# Designing an antibody Fv against a DUF2147 domain protein

The target is a DUF2147 domain-containing protein from Bacteroidota.

Target sequence: MKHLFFAVTILLVSANTFAQKFAPEQIIGVWKSEDYKIEFFKDGDSYAAKLLWSKDMFEADGKTSKKDDNNPDESLRDRPRQGITHITGLVYDDGEYLNGKLYSVQDGNTYGFKAELNEVDKLETRGYKGVPMLGKTVHWTRVP

Starting Fv, numbered sequentially along each chain: VH: QVQLQESGAELVRPGASVKLSCKASGYTSPVALMNWVKQRPGQGLEWIGNILTENGDTNYNQKFKDKATLTVDKSSNTAYIQLSSPTSEDSAVYYCTRLEYDDEYWGQGTTLTVSA VL: DIQLTQSPALMSASPGEKVTMTCSASSSRYYLYWYQQKPRSSPKPWIYLTSVLESGVPARFSGSGSGTSYSLTISSMEAEDAATYYCQQTKSTRWTFGGGTKLELK

Modelled complex:
Amino acid sequence: MKHLFFAVTILLVSANTFAQKFAPEQIIGVWKSEDYKIEFFKDGDSYAAKLLWSKDMFEADGKTSKKDDNNPDESLRDRPRQGITHITGLVYDDGEYLNGKLYSVQDGNTYGFKAELNEVDKLETRGYKGVPMLGKTVHWTRVP
Amino acid sequence: QVQLQESGAELVRPGASVKLSCKASGYTSPVALMNWVKQRPGQGLEWIGNILTENGDTNYNQKFKDKATLTVDKSSNTAYIQLSSPTSEDSAVYYCTRLEYDDEYWGQGTTLTVSA
Amino acid sequence: DIQLTQSPALMSASPGEKVTMTCSASSSRYYLYWYQQKPRSSPKPWIYLTSVLESGVPARFSGSGSGTSYSLTISSMEAEDAATYYCQQTKSTRWTFGGGTKLELK
Repeated sequence: MKHLFFAVTILLVSANTFAQKFAPEQIIGVWKSEDYKIEFFKDGDSYAAKLLWSKDMFEADGKTSKKDDNNPDESLRDRPRQGITHITGLVYDDGEYLNGKLYSVQDGNTYGFKAELNEVDKLETRGYKGVPMLGKTVHWTRVP
Repeated sequence: QVQLQESGAELVRPGASVKLSCKASGYTSPVALMNWVKQRPGQGLEWIGNILTENGDTNYNQKFKDKATLTVDKSSNTAYIQLSSPTSEDSAVYYCTRLEYDDEYWGQGTTLTVSA
Repeated sequence: DIQLTQSPALMSASPGEKVTMTCSASSSRYYLYWYQQKPRSSPKPWIYLTSVLESGVPARFSGSGSGTSYSLTISSMEAEDAATYYCQQTKSTRWTFGGGTKLELK
């Protein structure tokens, strides 16, 4: 059982002999996981990401993006899910991207969000509402 | 819909150990963090500690480490707080909370009165 | 050991007035949470992740802040907003509450 509530363990699965920290802008670009494709970009002094694709994104015709119909803001419910900026506010600090927010089109909830580069082409992210321990981890690979 | 059913109000003599319960139902995730929070009459909220339902791991506020013992019965999904050697300072409302991945639930509170 | 200091401890507002209360943290880079509590009721989660309203919370409420300084604002006071508001932080699953700001209807 490994619960990583001591900050010193943030690199336990990705540590290298140089304790390498990647440059903050290395998160920029397109990343994919099993169920998602996203694009990180710099947004002022923070980082944000657009939702480019998800497994359930399209209506039965395979072409029309589903609407953001679970959004608590009624004025946003008619927008397509594809292309929304659903991750915001990530602040780089000492090898981690912290303090972010993740909006989920699946349930309309907003979660806390953090990310860490394990390699230049491998990213780990975690979404959580209360504490990271109860959150969900997603592993991403860079799309060249 | 998650519901938290807490034990009823208690009146105890000083020194008599007391155990309060908080049973969760209607949840879809068996893994949760249960917190206990104390509130004395007319006063603020104090975090006592928490317990992870999966394995019983606990964290305590240092103030309460010798006062409170948190346990969980995983089969009944019931969390417990036992207060040792209660004094009048322990007279308060005790709230249980259930923290899940996507939501936070609060019980109605159990009033404990330790007669002076 | 994170400490939260709320100010003021007690305040009053007439209907329609703007209300702002503050929460100062002893260290920075946290999400901050707010709870509303009315007499004889359990605390209710109200604002989470510093600025996101819980479901059912009126749009007149907002949360803001960063670093060590956070606030809860009501753009136009309504009678039902009279309550005690607590800020809260979590670090490594451990909670800390502020002392509360009691907001009364004037």

Every structure and binding outcome described here was computed, not measured.

## Candidate 1

The replacements were heavy-chain Leu52→Ile + Glu54→Leu. Leu52 packed against target Met133, while Glu54 had no steady target contact. Predicted affinity was essentially unchanged, and the starting design remained the parent. Ile52 still met Met133 and Leu54 found no partner, consistent with a conservative swap beside a position outside the interface.

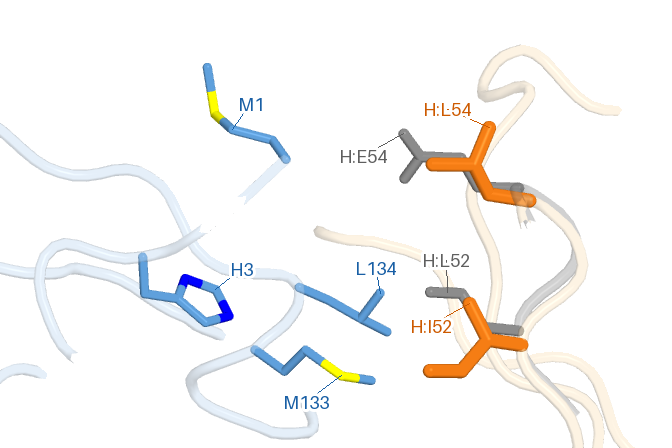
Heavy-chain Leu52→Ile + Glu54→Leu near target Met133 and Leu134, with old side chains gray, new ones orange and target residues blue. Dashes in these pictures mark polar contacts in a single prediction; the text counts only contacts that most of the models share.

## Candidate 2

Heavy-chain Ala32→Phe + Leu52→Phe came with light-chain Tyr48→Trp. Ala32 grazed target Leu134, Leu52 lay against Met133, and framework Tyr48 packed on Lys129 while hydrogen-bonding to the Thr110 backbone. By the model, this candidate was far less likely to bind. It had no reliable pose; the larger side chains may have crowded the interface.

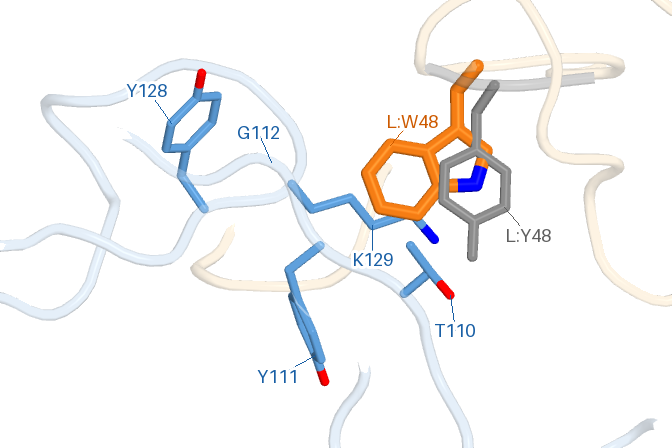
Light-chain Tyr48→Trp beside target Thr110 and Lys129.

## Candidate 3

Light-chain Thr93→Gly removed a CDR-L3 side chain that rested on target Val131 and Met133. Predicted affinity fell sharply, and the model could not place the binder with confidence. Lost packing, a more flexible loop, or both may explain this.

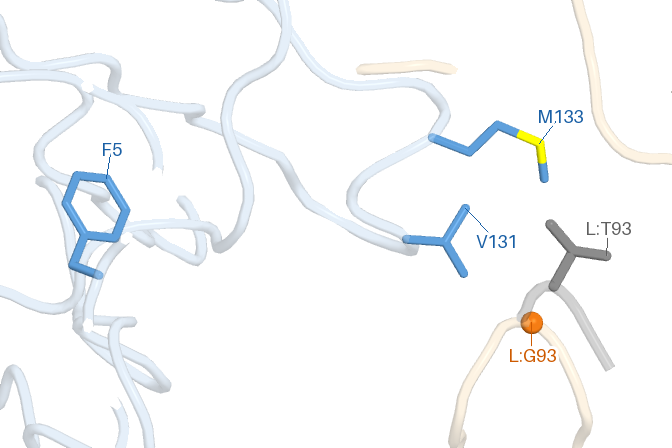
Light-chain Thr93→Gly near target Val131 and Met133.

## Candidate 4

Heavy-chain Leu99→Glu was paired with light-chain Ser92→Gly. Leu99 only brushed target Val131 and Leu134, and Ser92 made no steady contact. The pair was predicted to stabilize the complex and was carried forward.

Both new residues touched the target lightly. Elsewhere, heavy-chain Leu33 reached target Leu134, and light-chain Tyr33 hydrogen-bonded to the Lys129 and Gly130 backbone. The binder apparently settled better against this loop, though neither replacement was tested alone.

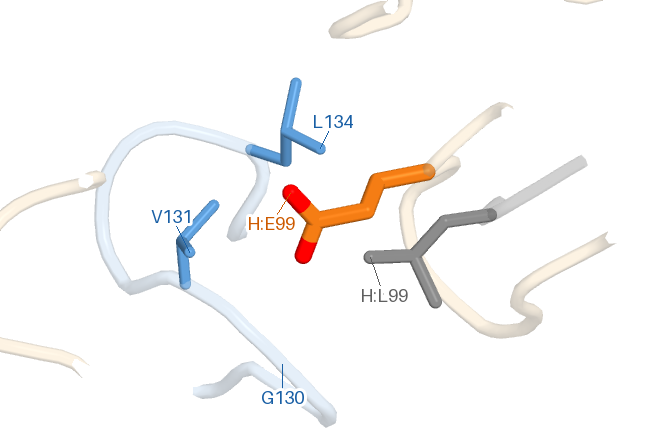
Heavy-chain Leu99→Glu beside target Gly130, Val131 and Leu134.

## Candidate 5

Heavy-chain Leu52→Ile returned, now with light-chain Val52→Gly + Thr93→Trp. The old residues packed, respectively, on target Met133, on Thr110, and on Val131 and Met133. The candidate scored far below the parent, with no dependable pose. Since Ile52 had been tolerated earlier, suspicion fell on the lost valine or the bulky tryptophan.

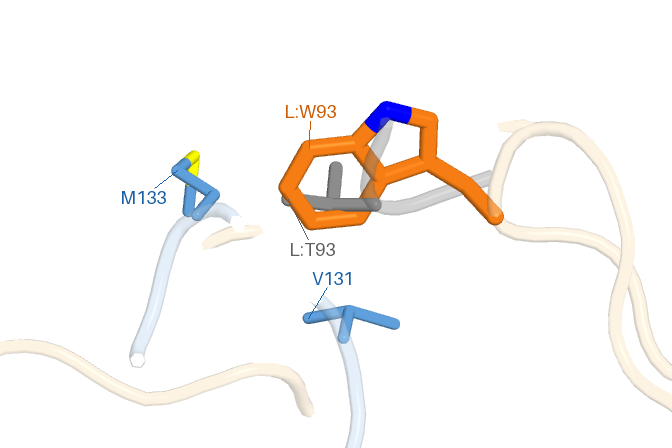
Light-chain Thr93→Trp near target Val131 and Met133.

## Candidate 6

This candidate combined heavy-chain Ala32→Trp with light-chain Arg29→His + Gly92→Trp. Ala32 skimmed target Leu134, Gly92 skimmed Val131 and Pro132, and Arg29 had no steady partner. It was expected to be a weaker binder and was set aside.

Trp32 still only grazed Leu134, and neither His29 nor Trp92 engaged the target. Light-chain Tyr31 traded its hydrogen bond to the target Phe113 backbone for one to Asn99. The added bulk seemed to buy little packing.

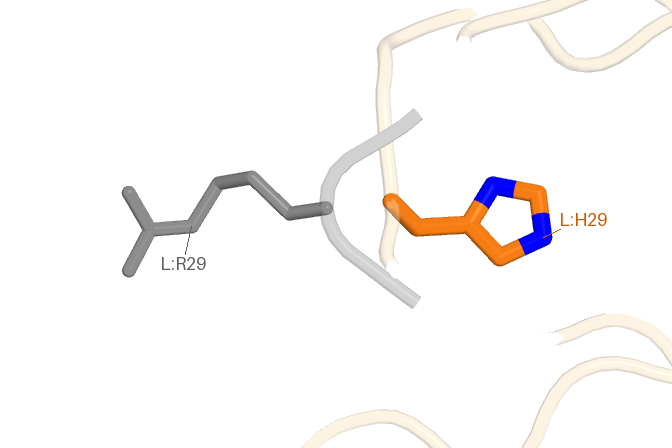
Light-chain Arg29→His, with the old binder laid onto the new pose and no target residue close enough to draw.

## Candidate 7

Heavy-chain Tyr101→Gly removed a CDR-H3 ring that lay against target Tyr111, Gly135 and Lys136. It was predicted to destabilize the complex severely. Gly101 barely reached target Leu134, and light-chain Tyr33 lost its hydrogen bonds to the target backbone. Having no side chain here may have loosened the loop and its neighbors.

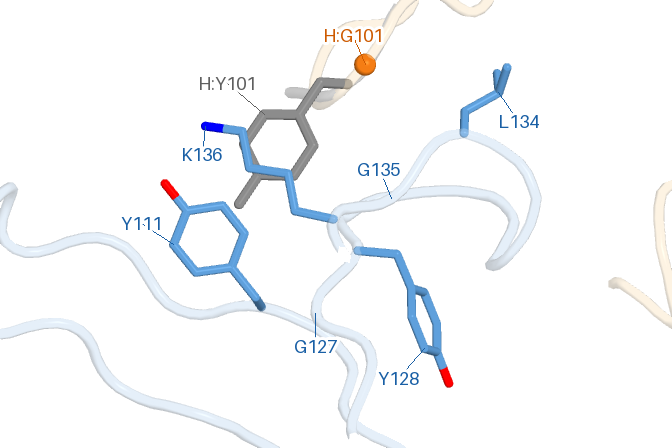
Heavy-chain Tyr101→Gly among target Tyr111, Leu134, Gly135 and Lys136.

## Candidate 8

Heavy-chain Ala32→Ile + Tyr101→His accompanied light-chain Leu49→Tyr. Ala32 lightly touched target Leu134, Tyr101 covered Tyr111, Gly135 and Lys136, and Leu49 sat on the Thr110–Gly112 strand. Predicted affinity dropped steeply, and no trustworthy pose emerged. Tyrosine may have been too large against that strand, but the other replacements could also have been responsible.

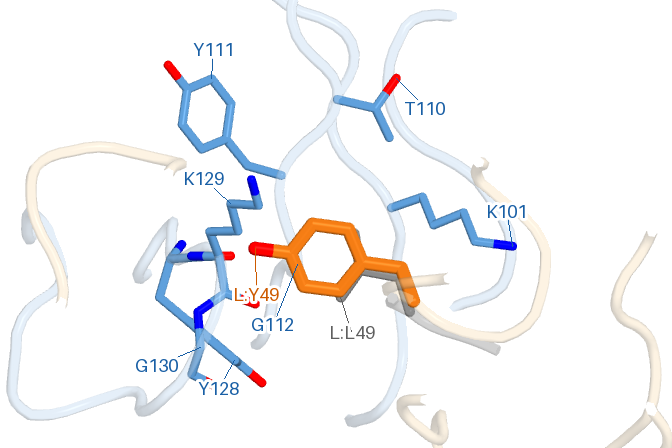
Light-chain Leu49→Tyr near target Thr110, Tyr111 and Gly112, with the variant laid onto the parent's pose.

## Candidate 9

Light-chain Thr93→Asn altered the contact with target Val131 and Met133. The model judged it more likely to bind, and it became the parent.

Asn93 kept the packing and hydrogen-bonded to the Met133 backbone, while heavy-chain Glu99 gained packing and a backbone hydrogen bond at target Val131. A compact polar side chain probably suited this loop because it could reach the backbone as well as pack, without tryptophan's bulk.

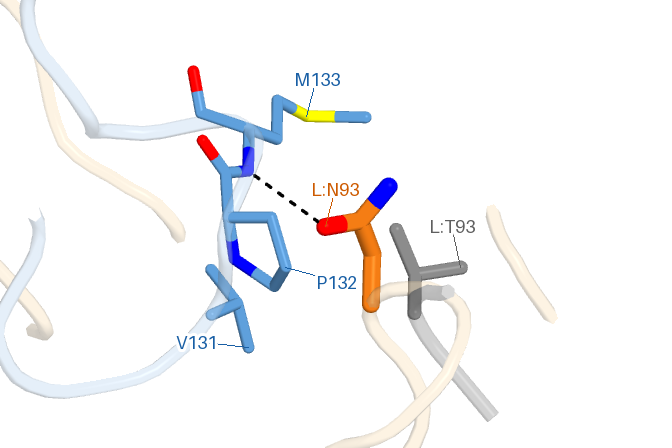
Light-chain Thr93→Asn beside target Val131, Pro132 and Met133.

## Candidate 10

Heavy-chain Tyr101→Arg + Asp102→Gly was joined by light-chain Tyr31→Asn. Tyr101 and Asp102 both packed on target Tyr111; Asp102 also made a backbone hydrogen bond with Lys129 and lay near the like-charged Asp107. Tyr31 packed on target Asn99, Gly112 and Tyr128 and hydrogen-bonded to the Gly100 and Phe113 backbone.

The result was expected to be a much weaker binder. Its pose was uncertain, plausibly because CDR-H3 and CDR-L1 lost packing together.

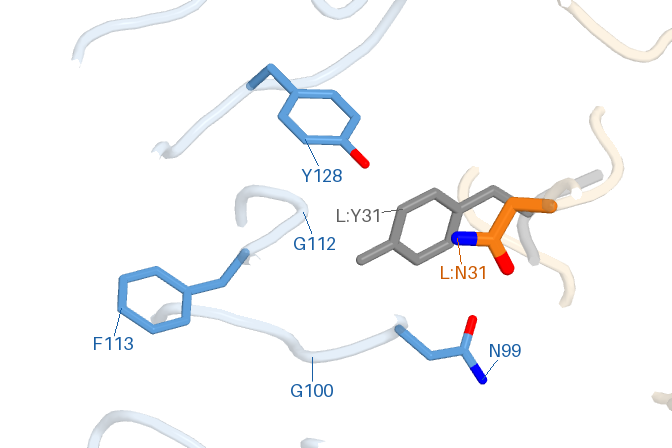
Light-chain Tyr31→Asn near target Asn99, Gly112 and Tyr128, with the variant laid onto the parent's pose.

## Candidate 11

The replacements were heavy-chain Tyr101→Val and light-chain Tyr31→Thr + Tyr33→His. Tyr101 and Tyr31 held the contacts already described, while Tyr33 packed on target Lys129 and Gly130 and hydrogen-bonded to the Lys129 backbone. The candidate scored well below the parent, by a large margin.

Val101 packed on target Leu134 and made a backbone hydrogen bond with Lys129. However, Thr31 only brushed Asn99 and Tyr128, and His33 had no steady contact, suggesting that shrinking CDR-L1 was costly.

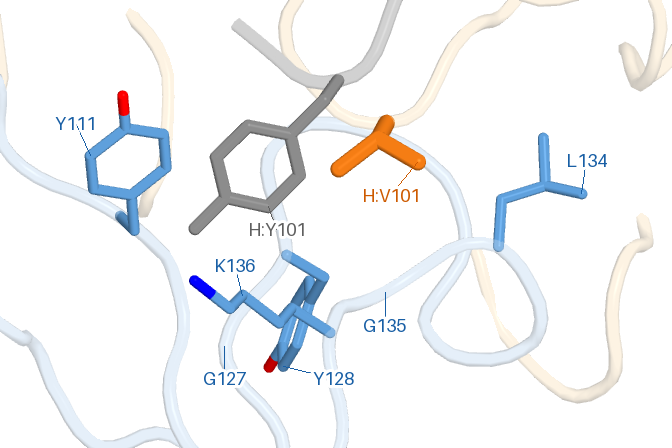
Heavy-chain Tyr101→Val among target Tyr111, Leu134, Gly135 and Lys136.

## Candidate 12

This candidate carried light-chain Tyr31→Phe + Ser51→Asp + Thr90→Phe. Tyr31 packed around target Tyr128 and bonded to nearby backbone, Ser51 hydrogen-bonded to Lys101, and Thr90 packed on Gly130 and Val131 while bonding to the Gly130 backbone. Predicted affinity rose, and all three replacements were kept.

Phe31 retained its packing and added target Lys101, Asp51 formed a salt bridge with that lysine, and Phe90 covered Gly130 and Val131. The hydroxyl hydrogen bonds to the backbone disappeared, as did Asn93's bond to target Met133. Charge pairing and aromatic packing presumably outweighed those losses, though their shares could not be separated.

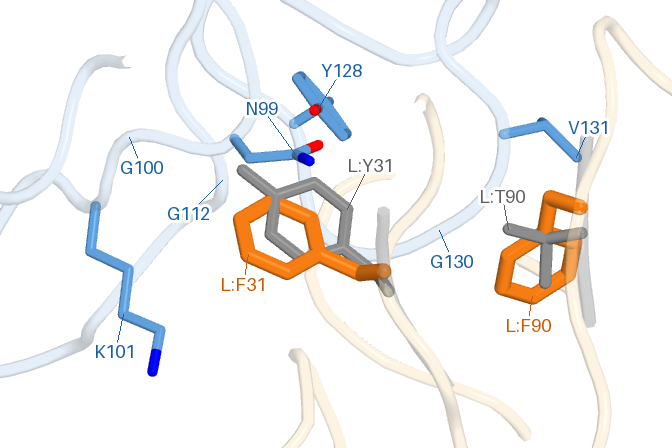
Light-chain Tyr31→Phe + Thr90→Phe near target Asn99, Lys101, Tyr128, Gly130 and Val131.

## Candidate 13

Heavy-chain Tyr101→Val was tried alone, at the position contacting target Tyr111, Gly135 and Lys136. It scored about level with the parent, which was retained. Val101 packed on target Leu134 instead. The ring therefore seemed dispensable if another side chain supplied packing, which glycine could not. This also pointed to the light-chain replacements as candidate 11's likelier problem.

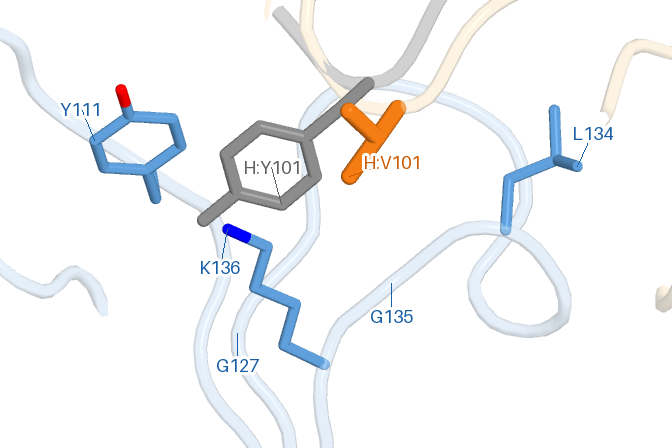
Heavy-chain Tyr101→Val near target Tyr111, Leu134 and Lys136.

## Candidate 14

Light-chain Tyr30→Leu + Asp51→Tyr changed a glancing contact with target Asn99 and the salt bridge to Lys101. The model rated this candidate far less likely to bind. Leu30 made no steady contact, Tyr51 scarcely reached Lys101, and light-chain Leu49 lost its backbone hydrogen bond with that lysine. Disruption around Lys101 was a plausible cause, although Leu30 may have contributed.

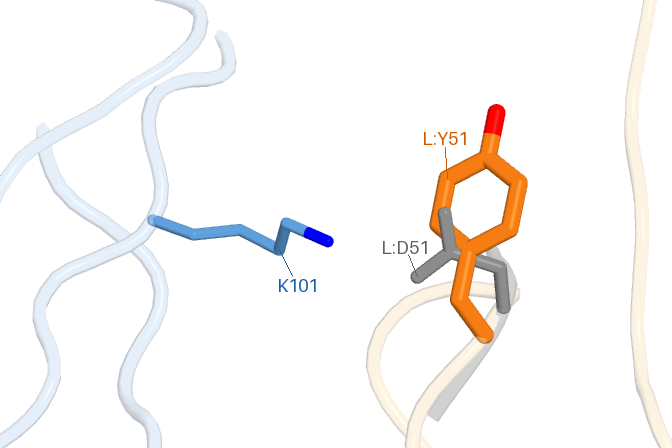
Light-chain Asp51→Tyr beside target Lys101.

## Candidate 15

Heavy-chain Glu99→Arg was combined with light-chain Arg29→Lys + Phe31→Gln. Glu99 bonded to the target Val131 backbone and packed on Val131 and Leu134. Arg29 by now formed salt bridges with target Asp93 and Glu96, and Phe31 packed on Asn99, Lys101, Gly112 and Tyr128. Predicted affinity fell, so the parent stayed.

Arg99 bonded to the target Lys129 backbone instead, Lys29 paired only with Asp93, and Gln31 contacted only Asn99. Light-chain Glu54 also lost its salt bridge to Lys129. The decline probably reflected several of these losses.

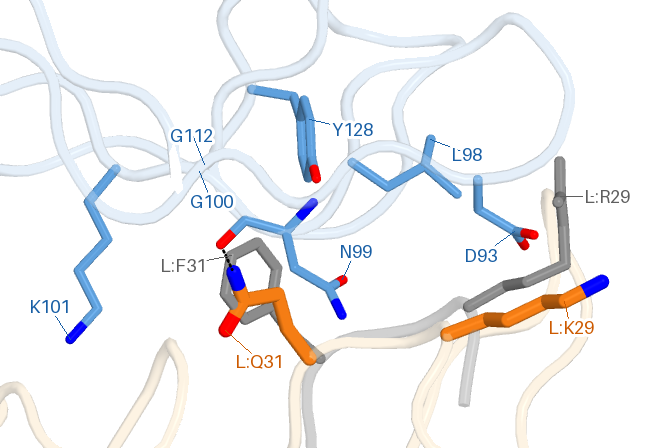
Light-chain Phe31→Gln + Arg29→Lys near target Asp93, Asn99, Lys101 and Tyr128.

## Candidate 16

Heavy-chain Glu99→Thr came with light-chain Tyr48→His. Glu99 engaged target Val131 and Leu134, and Tyr48 leaned on Lys129. The pair was predicted to destabilize the complex and was not kept. His48 still packed on Lys129, but Thr99 touched only Leu134, perhaps being too short to reach Val131.

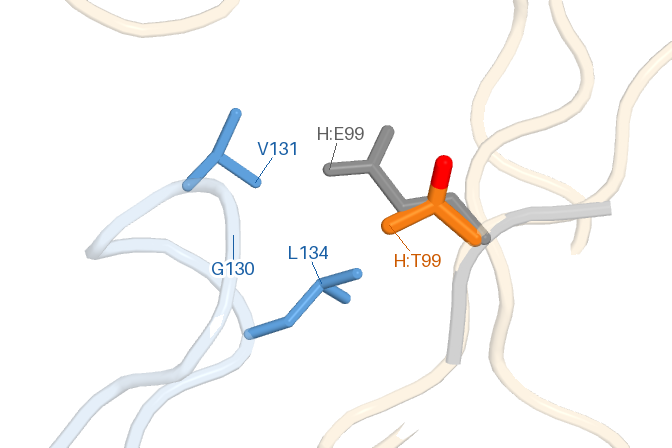
Heavy-chain Glu99→Thr beside target Gly130, Val131 and Leu134.

## The resulting design

Candidate 12 was the best overall, scoring far above the start with a confidently predicted interface. It carried heavy-chain Leu99→Glu and light-chain Tyr31→Phe + Ser51→Asp + Thr90→Phe + Ser92→Gly + Thr93→Asn.

Final sequence: VH: QVQLQESGAELVRPGASVKLSCKASGYTSPVALMNWVKQRPGQGLEWIGNILTENGDTNYNQKFKDKATLTVDKSSNTAYIQLSSPTSEDSAVYYCTREEYDDEYWGQGTTLTVSA VL: DIQLTQSPALMSASPGEKVTMTCSASSSRYFLYWYQQKPRSSPKPWIYLTDVLESGVPARFSGSGSGTSYSLTISSMEAEDAATYYCQQFKGNRWTFGGGTKLELK

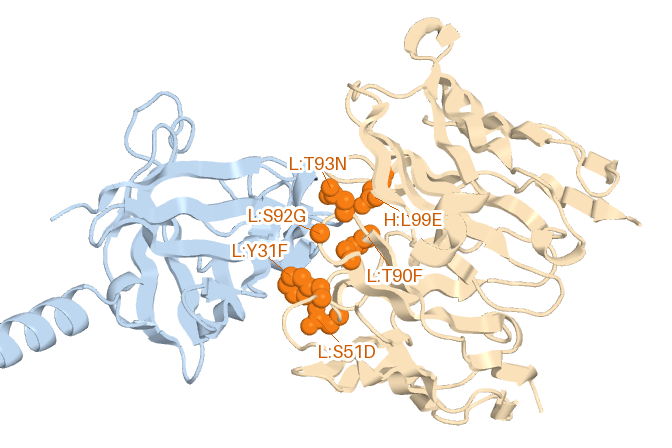
The whole final complex, with the target pale blue, the binder pale orange and side chains that differ from the start as orange spheres.

## What the predictions favor

Along the target's Lys129–Leu134 stretch, the predictions favored nonpolar packing mixed with hydrogen bonds to the backbone. Heavy-chain Leu33 and Leu52 and light-chain Phe90 supplied packing, while heavy-chain Glu99 and light-chain Tyr33 reached the backbone. Light-chain position 93 did best with compact, polar asparagine. Heavy-chain position 101 accepted tyrosine or valine.

On the target's strands, the preferred pattern was an aromatic ring at light-chain position 31 against Gly112 and Tyr128, with light-chain Leu49 and Val52 on Thr110. Complementary charges completed the interface: light-chain Asp51 with target Lys101, Glu54 with Lys129, and Arg29 with Asp93 and Glu96.

The predictions argued against glycine at light-chain 93 or heavy-chain 101. Less certainly, because these replacements came in groups, they disfavored small polar residues at light-chain 31, tyrosine at light-chain 51, giving up heavy-chain Glu99, and added bulk at heavy-chain 32 or light-chain 48, 49, 92 and 93.